Q: The target is a bacterial starvation-inducible DNA-binding protein, with the sequence MEARIGLELKGREQVSEVFNQYLANLHVLYTKLHNYHWNVEGKNFFQLHSKLEELYDHTAEEIDEVAERILMLGFRPAATMKEYLELATLKEAESKSIKGDEIVESLLEDFSTLIIDLRKGIKLAEENDDQVSIDLMVGTLANLEKTSWMLRAYLS

The starting minibinder is MSNEEVREAIRALLRRLLEPGLTHEERYNIRRAIRRLIRYSDLSPEEKYEFRQAYAETLDEVQERLKAAKANQ

The predicted pose of the binder on its target:
Amino acid sequence: MEARIGLELKGREQVSEVFNQYLANLHVLYTKLHNYHWNVEGKNFFQLHSKLEELYDHTAEEIDEVAERILMLGFRPAATMKEYLELATLKEAESKSIKGDEIVESLLEDFSTLIIDLRKGIKLAEENDDQVSIDLMVGTLANLEKTSWMLRAYLS
Amino acid sequence: MSNEEVREAIRALLRRLLEPGLTHEERYNIRRAIRRLIRYSDLSPEEKYEFRQAYAETLDEVQERLKAAKANQ
Repeated sequence: MEARIGLELKGREQVSEVFNQYLANLHVLYTKLHNYHWNVEGKNFFQLHSKLEELYDHTAEEIDEVAERILMLGFRPAATMKEYLELATLKEAESKSIKGDEIVESLLEDFSTLIIDLRKGIKLAEENDDQVSIDLMVGTLANLEKTSWMLRAYLS
Repeated sequence: MSNEEVREAIRALLRRLLEPGLTHEERYNIRRAIRRLIRYSDLSPEEKYEFRQAYAETLDEVQERLKAAKANQ
């Protein structure tokens, strides 16, 4: 091991694969949040329109951080729409008007998928002693769980 | 913030990221602050690149310190 980063090549590859799949889902989510931001109609329009923008701005920051972590681990982040659609498990939304409750229900489902994936990724990073990747995923997970709680409150 | 204040803030946050006893949430917030300062500043592209390299090097050191702290539990 010649690593100033202190991580085995096999472990770095495995963690990078998890991050690449997660990165693909973030790109689908990013597009989806823009779609919802442009197409939301109905009650609470002003609050939702603003919140959706806040969410996709945050998603862009997460995209950049995840992609850079893959590079730091010594691998290439997926960087084409084709790769994102092939790797992602989140589903795109149709380009049409949509009501706030439907948006929030869709996002809660997507966030649940991301939260479950992050828990699996954390376990893999622990097995590979990749503390910085654990730290990244735990922080992201906490933010998603907090946001999910707020979105559920919106629906109550 | 002036560019000099931005440089000082980034350096201080990089140092703070290496402190023992930080929680995951504290490191998450520090990382986010560093990345935002680099991204939204008026620093030259060359300086932004240098700070991104310093950030990557700091994360490598964080990896080593967290690994060492876990081994001492």

A: All structures and binding outcomes here are computer predictions, not measurements.

Q: The first step is R35D/R36Y/K67N. In the binder's second helix, R35 forms salt bridges with target D64 and E68, and R36 with E61. K67, in the third helix, pairs with target D129 and hydrogen-bonds to the G6 backbone. What happens?

A: Predicted affinity decreases sharply, and the model finds no reliable placement for the binder. Three positive charges vanish opposite acidic residues, and the new aspartate would probably repel them. The starting design remains the parent.

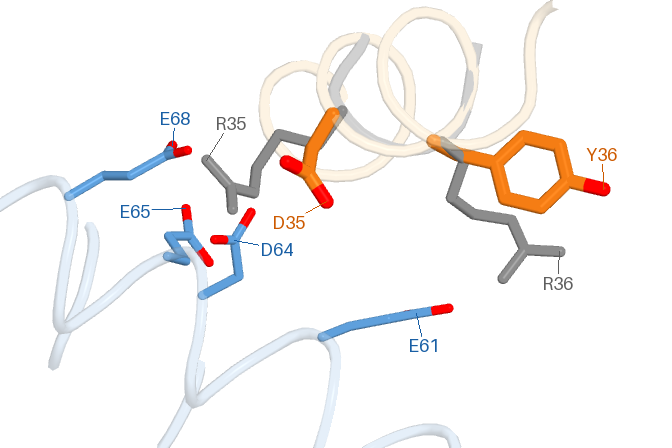
R35D/R36Y near target E61, D64, E65 and E68, with old side chains gray, new ones orange and target residues blue. Throughout, dashed lines are the polar contacts of just the one model drawn; the description keeps to bonds found in a majority of the models.

Q: Next is R27K/L66T/K67T. Binder R27 pairs with target D135, L66 rests against target Q131, and K67 reaches D129 and G6. How does it rank?

A: It ranks worse, so the parent stays. K27 and T66 keep their predecessors' contacts, but T67 has no lasting partner, and binder H24 and R31 lose their polar links to D135. That thinner network may explain the drop.

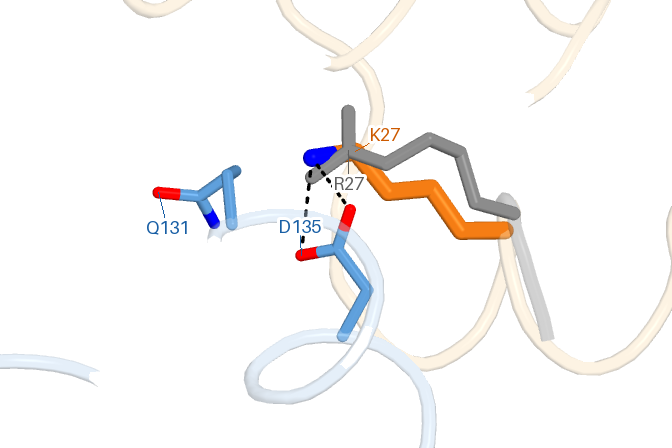
R27K with target Q131 and D135.

Q: What about H24Y/R32A/K70R? In the second helix, H24 hydrogen-bonds to target D135 and touches V138, while R32 pairs with target E61. K70, in the third, only grazes target D129 and Q131.

A: This is a large predicted loss, with no dependable pose, and it is dropped. Alanine cannot make the salt bridge, and tyrosine may fit poorly beside D135, though the effects cannot be separated.

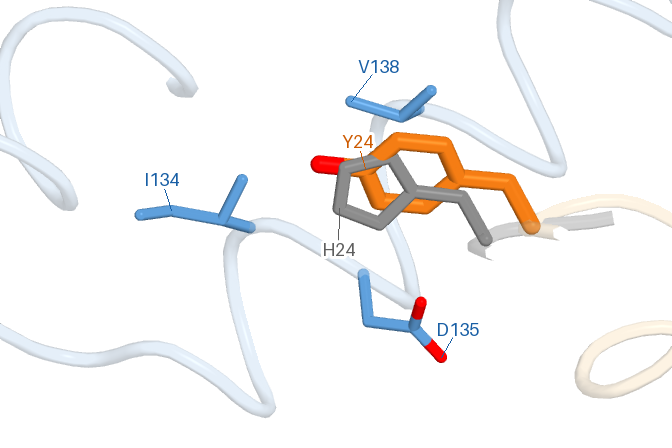
H24Y with target I134, D135 and V138.

Q: In R31L/L66A, the binder's old arginine bridges target E65 and D135, and its old leucine lies against Q131. What is the result?

A: The pair is computed to be strongly unfavorable, and no convincing complex forms. Leucine offers those carboxylates no polar partner, and alanine probably covers less of Q131. The parent is unchanged.

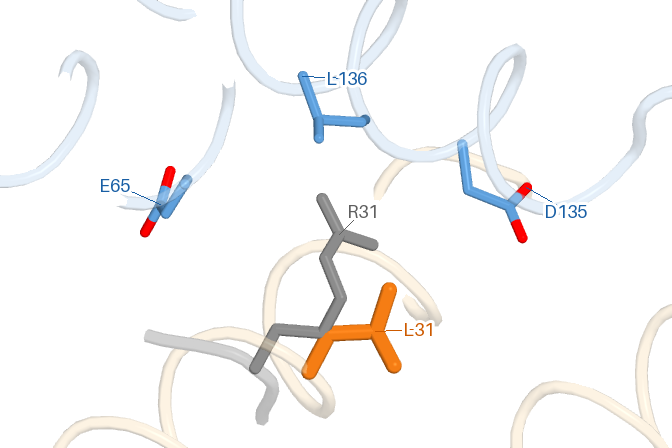
R31L with target E65, D135 and L136.

Q: Then comes H24R/P45F/K67V. H24 contacts target D135 and V138, P45 in the third helix has no regular partner, and K67 holds D129 and G6. How does that fare?

A: Predicted affinity increases, and this becomes the parent. R24 forms a salt bridge with D135 and lies against target I134 and V138, plausibly because arginine combines charge with a long, partly nonpolar arm. F45 makes no lasting contact and V67 hardly any, but binder K70 now pairs with D129, and binder Y40 hydrogen-bonds to E61. The gain comes despite binder Y28 losing hydrogen bonds to target H58 and E62, and R31 its salt bridge to D135.

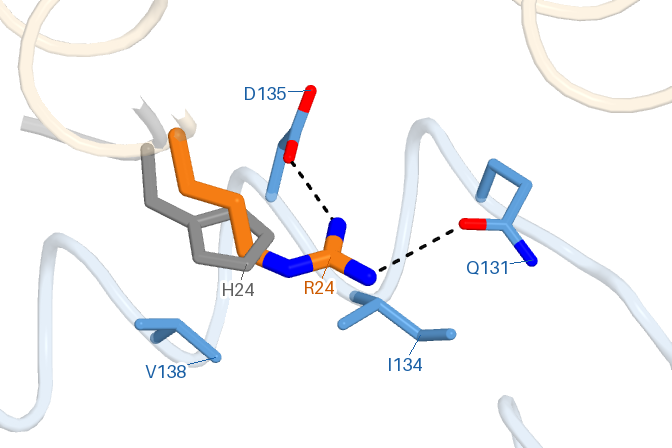
H24R with target Q131, I134, D135 and V138.

Q: R24D/R27K changes two binder arginines that both pair with target D135. What does the model say?

A: The variant is far less likely to bind, by the model, and has no trustworthy pose. Since K27 retained its salt bridge earlier, the likelier cause is D24, which would set a negative charge beside D135. Neither swap is kept.

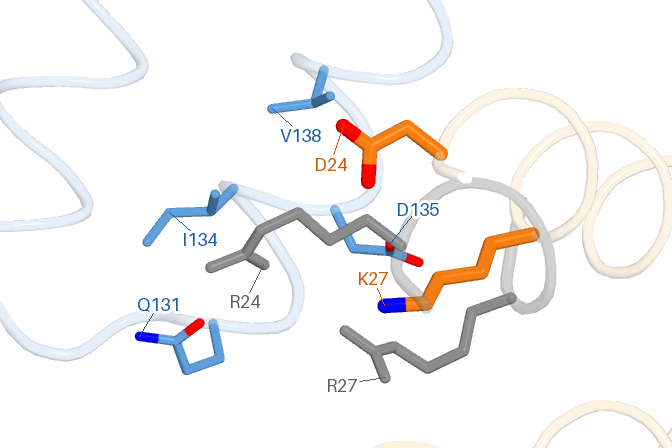
R24D/R27K with target Q131, I134, D135 and V138.

Q: And R24N/D60L/L66Q? R24 contacts target I134, D135 and V138. In the third helix, D60 touches target I5 and L66 touches Q131.

A: It ranks far worse, without a reliable placement, so the parent stands. Asparagine lacks arginine's charge and reach, which may matter, although the other swaps could contribute.

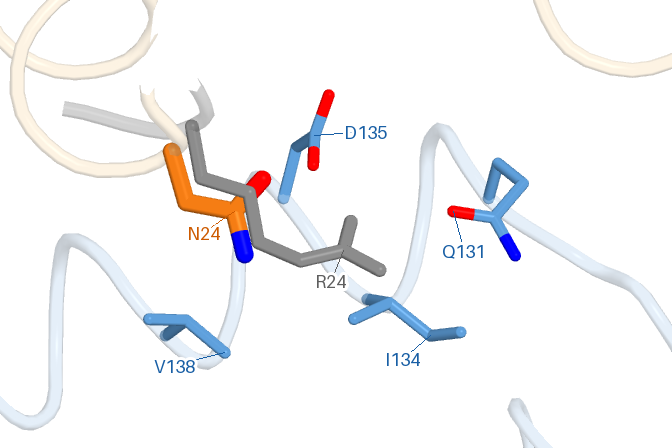
R24N with target Q131, I134, D135 and V138.

Q: The next step is R24V/Y28T/Q63H. R24 pairs with D135, and Y28 lies over target G139. Q63, in the third helix, hydrogen-bonds to the target backbone at D129, Q131 and V132. What follows?

A: A large predicted loss follows, and the swaps are discarded. V24 touches D135 and V138 without a salt bridge, T28 scarcely reaches the target, and H63 contacts only target L7. Glutamine's amide can donate and accept hydrogen bonds at once, and the histidine ring apparently cannot reproduce its arrangement.

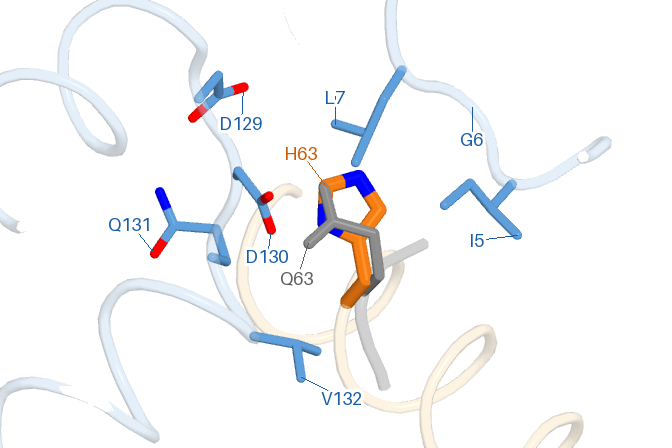
Q63H with target I5, G6, L7 and D129 through V132.

Q: How about D42N/F45D/V67K? Binder D42, in a loop, and F45 have no consistent target contacts, while V67 brushes D129 and Q131.

A: Predicted affinity decreases steeply, and the parent stays. K67 regains its G6 backbone bond and touches D129, while N42 and D45 contact nothing steadily. R24 slips off I134 and Y40 loses its bond to E61, but the contacts do not really explain so large a fall.

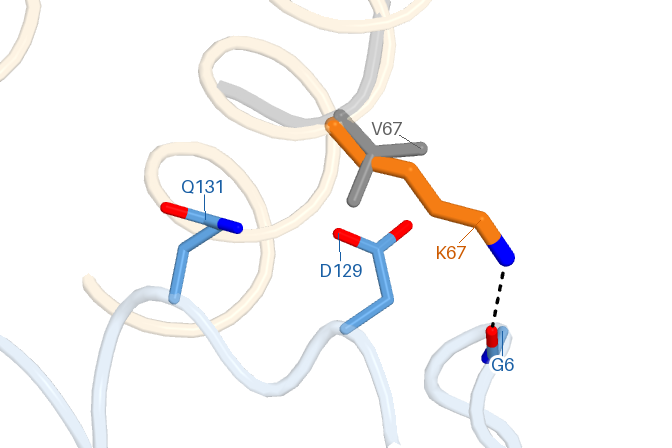
V67K with target G6, D129 and Q131.

Q: Consider L22Y/R31Y/A68E. Binder L22, in a loop, and A68, in the third helix, have no steady partners. R31 pairs with target E65 and contacts D135, including its backbone. What is predicted?

A: The combination is computed to be favorable and becomes the parent. Y31 hydrogen-bonds to D135 and packs against it and target L136. Y28 also reaches L136, and R24 gains a bond to the Q131 backbone while leaving V138. Tyrosine may suit this mixed surface by supplying both a ring and a polar tip, which leucine could not. The binder's new Y22 and E68 make no lasting contacts, though indirect effects are possible.

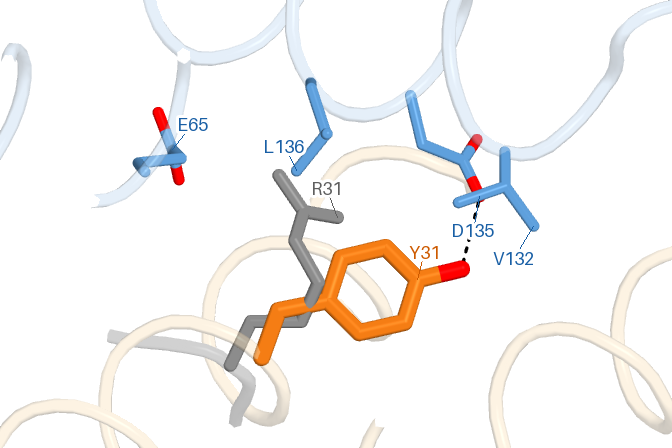
R31Y with target E65, V132, D135 and L136.

Q: Now A54Q/Q63N, both in the third helix. A54 has no regular partner, and Q63 bonds to the target backbone at D129, Q131 and V132. How does it compare?

A: It ranks worse and is set aside. N63 preserves those backbone bonds, and Q54 finds no stable contact. R24, however, loses its hold on Q131 and I134 while regaining V138. The shorter amide may shift how the binder sits.

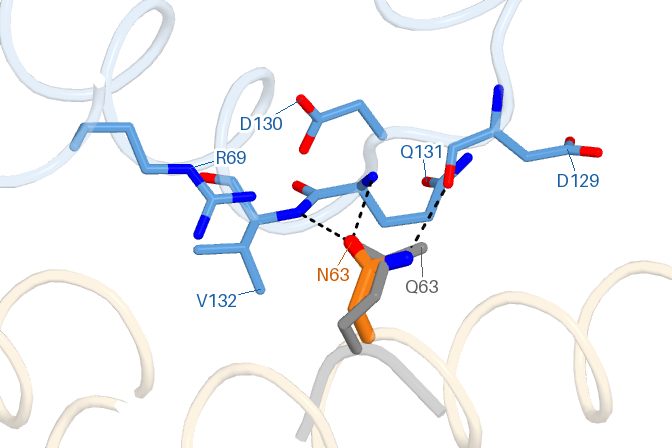
Q63N with target R69 and D129 through V132.

Q: Y31A/R39W alters the second helix. Y31 contacts target D135 and L136, while R39 pairs with target D64 and touches E61. What comes of it?

A: By the model, this design is much less likely to bind, and its placement is uncertain. Alanine removes both ring and hydroxyl, and tryptophan puts uncharged bulk by an acidic patch, so either could be responsible. The parent remains.

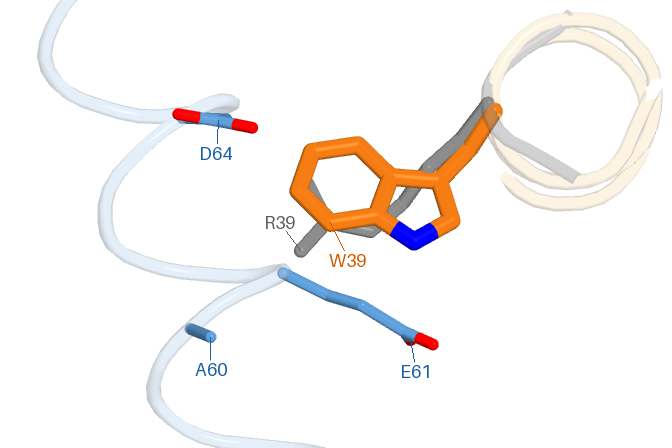
R39W laid onto the parent's pose, with target A60, E61 and D64.

Q: What of Y28N/R35N? Y28 covers target L136 and G139, and R35 rests on target E65 and pairs with target E68.

A: The predicted loss is large, no credible pose emerges, and the swaps are dropped. Asparagine is probably too small to cover the surface that glycine leaves open, and at position 35 it cannot form a salt bridge.

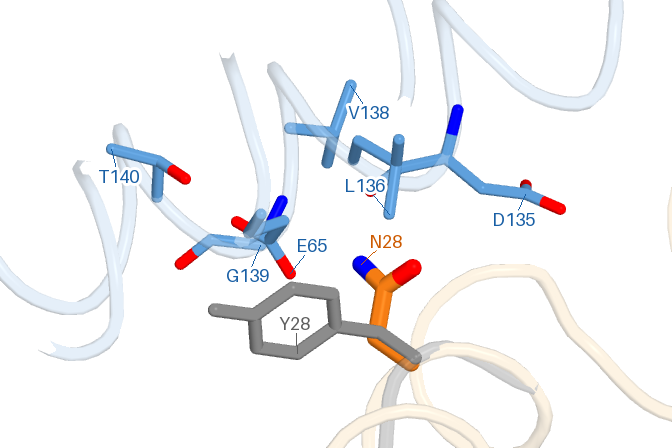
Y28N laid onto the parent's pose, with target E65, D135, L136 and V138 through T140.

Q: Next, Y40N/Q63E/V67F. Y40 hydrogen-bonds to target E61, Q63 to the backbone around Q131, and V67 touches D129. What is the outcome?

A: These are computed to be highly unfavorable, leaving no reliable complex, and the parent holds. Glutamate loses the amide's donor group and would bring negative charge near target D129 and D130. A shorter residue at 40 and a bulkier one at 67 may add to the cost.

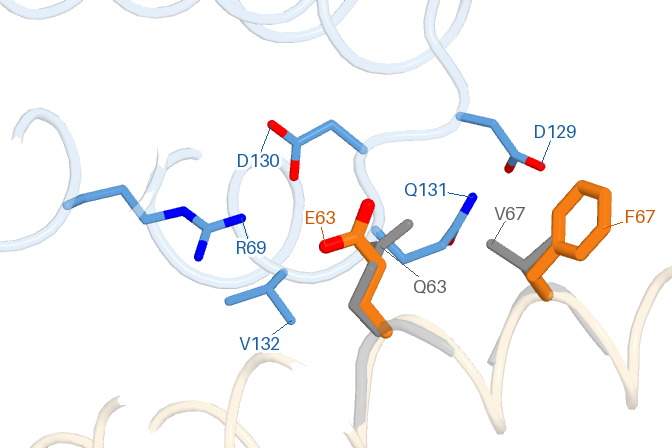
Q63E/V67F laid onto the parent's pose, with target R69 and D129 through V132.

Q: In E25I/S41G, neither binder E25, in the second helix, nor S41, in a loop, has a steady target contact. What happens?

A: There is a predicted gain, making this the parent. I25 packs against target V138, and R24 returns to that valine too, while G41 has no lasting partner. Extra nonpolar contact and one less negative charge facing an acidic target are plausible reasons, though the glycine's share is unknown.

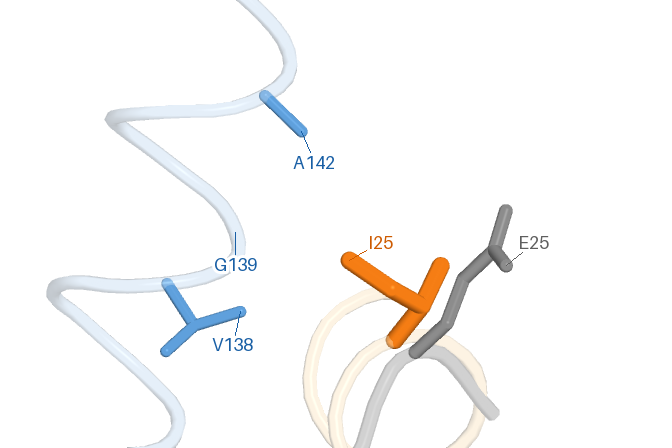
E25I with target V138, G139 and A142.

Q: And Y28F/Y31N/L66E? Y28 covers target L136 and G139, Y31 contacts D135 and L136, and L66 leans on Q131.

A: Predicted affinity decreases greatly, with no dependable pose, so the parent stays. F28 retains a ring, which makes the loss of the ring at 31 and the added negative charge at 66 likelier causes.

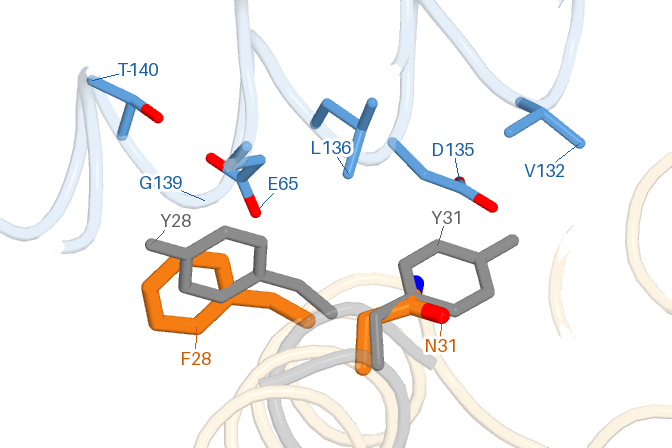
Y28F/Y31N laid onto the parent's pose, with target E65, V132, D135, L136, G139 and T140.

Q: Which design comes out best overall?

A: The one carrying L22Y/H24R/E25I/R31Y/S41G/P45F/K67V/A68E ranks far better than the start, and its interface is predicted with confidence. Its sequence is MSNEEVREAIRALLRRLLEPGYTRIERYNIYRAIRRLIRYGDLSFEEKYEFRQAYAETLDEVQERLVEAKANQ

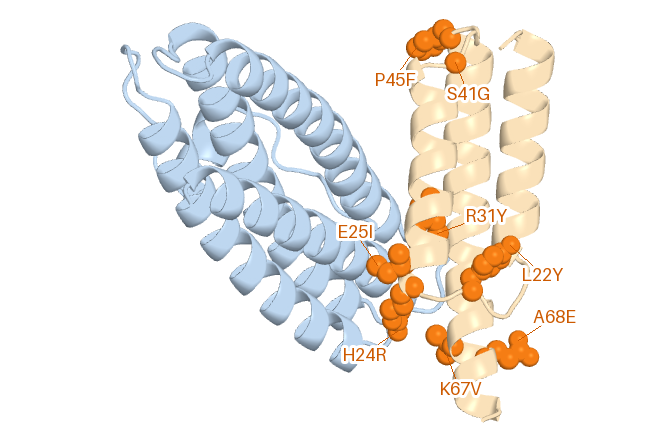
The final complex, with the target pale blue, the binder pale orange and side chains that differ from the start as orange spheres.

Q: What does this target want from a binder?

A: The predictions favor positive charge facing its acidic residues: binder R24 and R27 at D135, R32 and R36 at E61, R35 at D64 and E68, R52 at E68, and K70 at D129. Binder Y40 adds a hydrogen bond to E61.

They also favor covering target L136, V138 and G139, with isoleucine at binder position 25, a ring at 28 and tyrosine at 31, whose hydroxyl can reach D135. In the third helix, glutamine at 63 suits the target's loop backbone, and leucine at 66 rests on Q131. Binder Y55, A56, L59 and V62 cover target M72 and V132, though no step tests them.

The designs that rank worse suggest avoiding acidic side chains at 24, 35, 63 and 66, small ones at 28 and 31, and removal of the arginines facing E61, D64 and E68. Because every step combines swaps, these individual preferences remain inferences.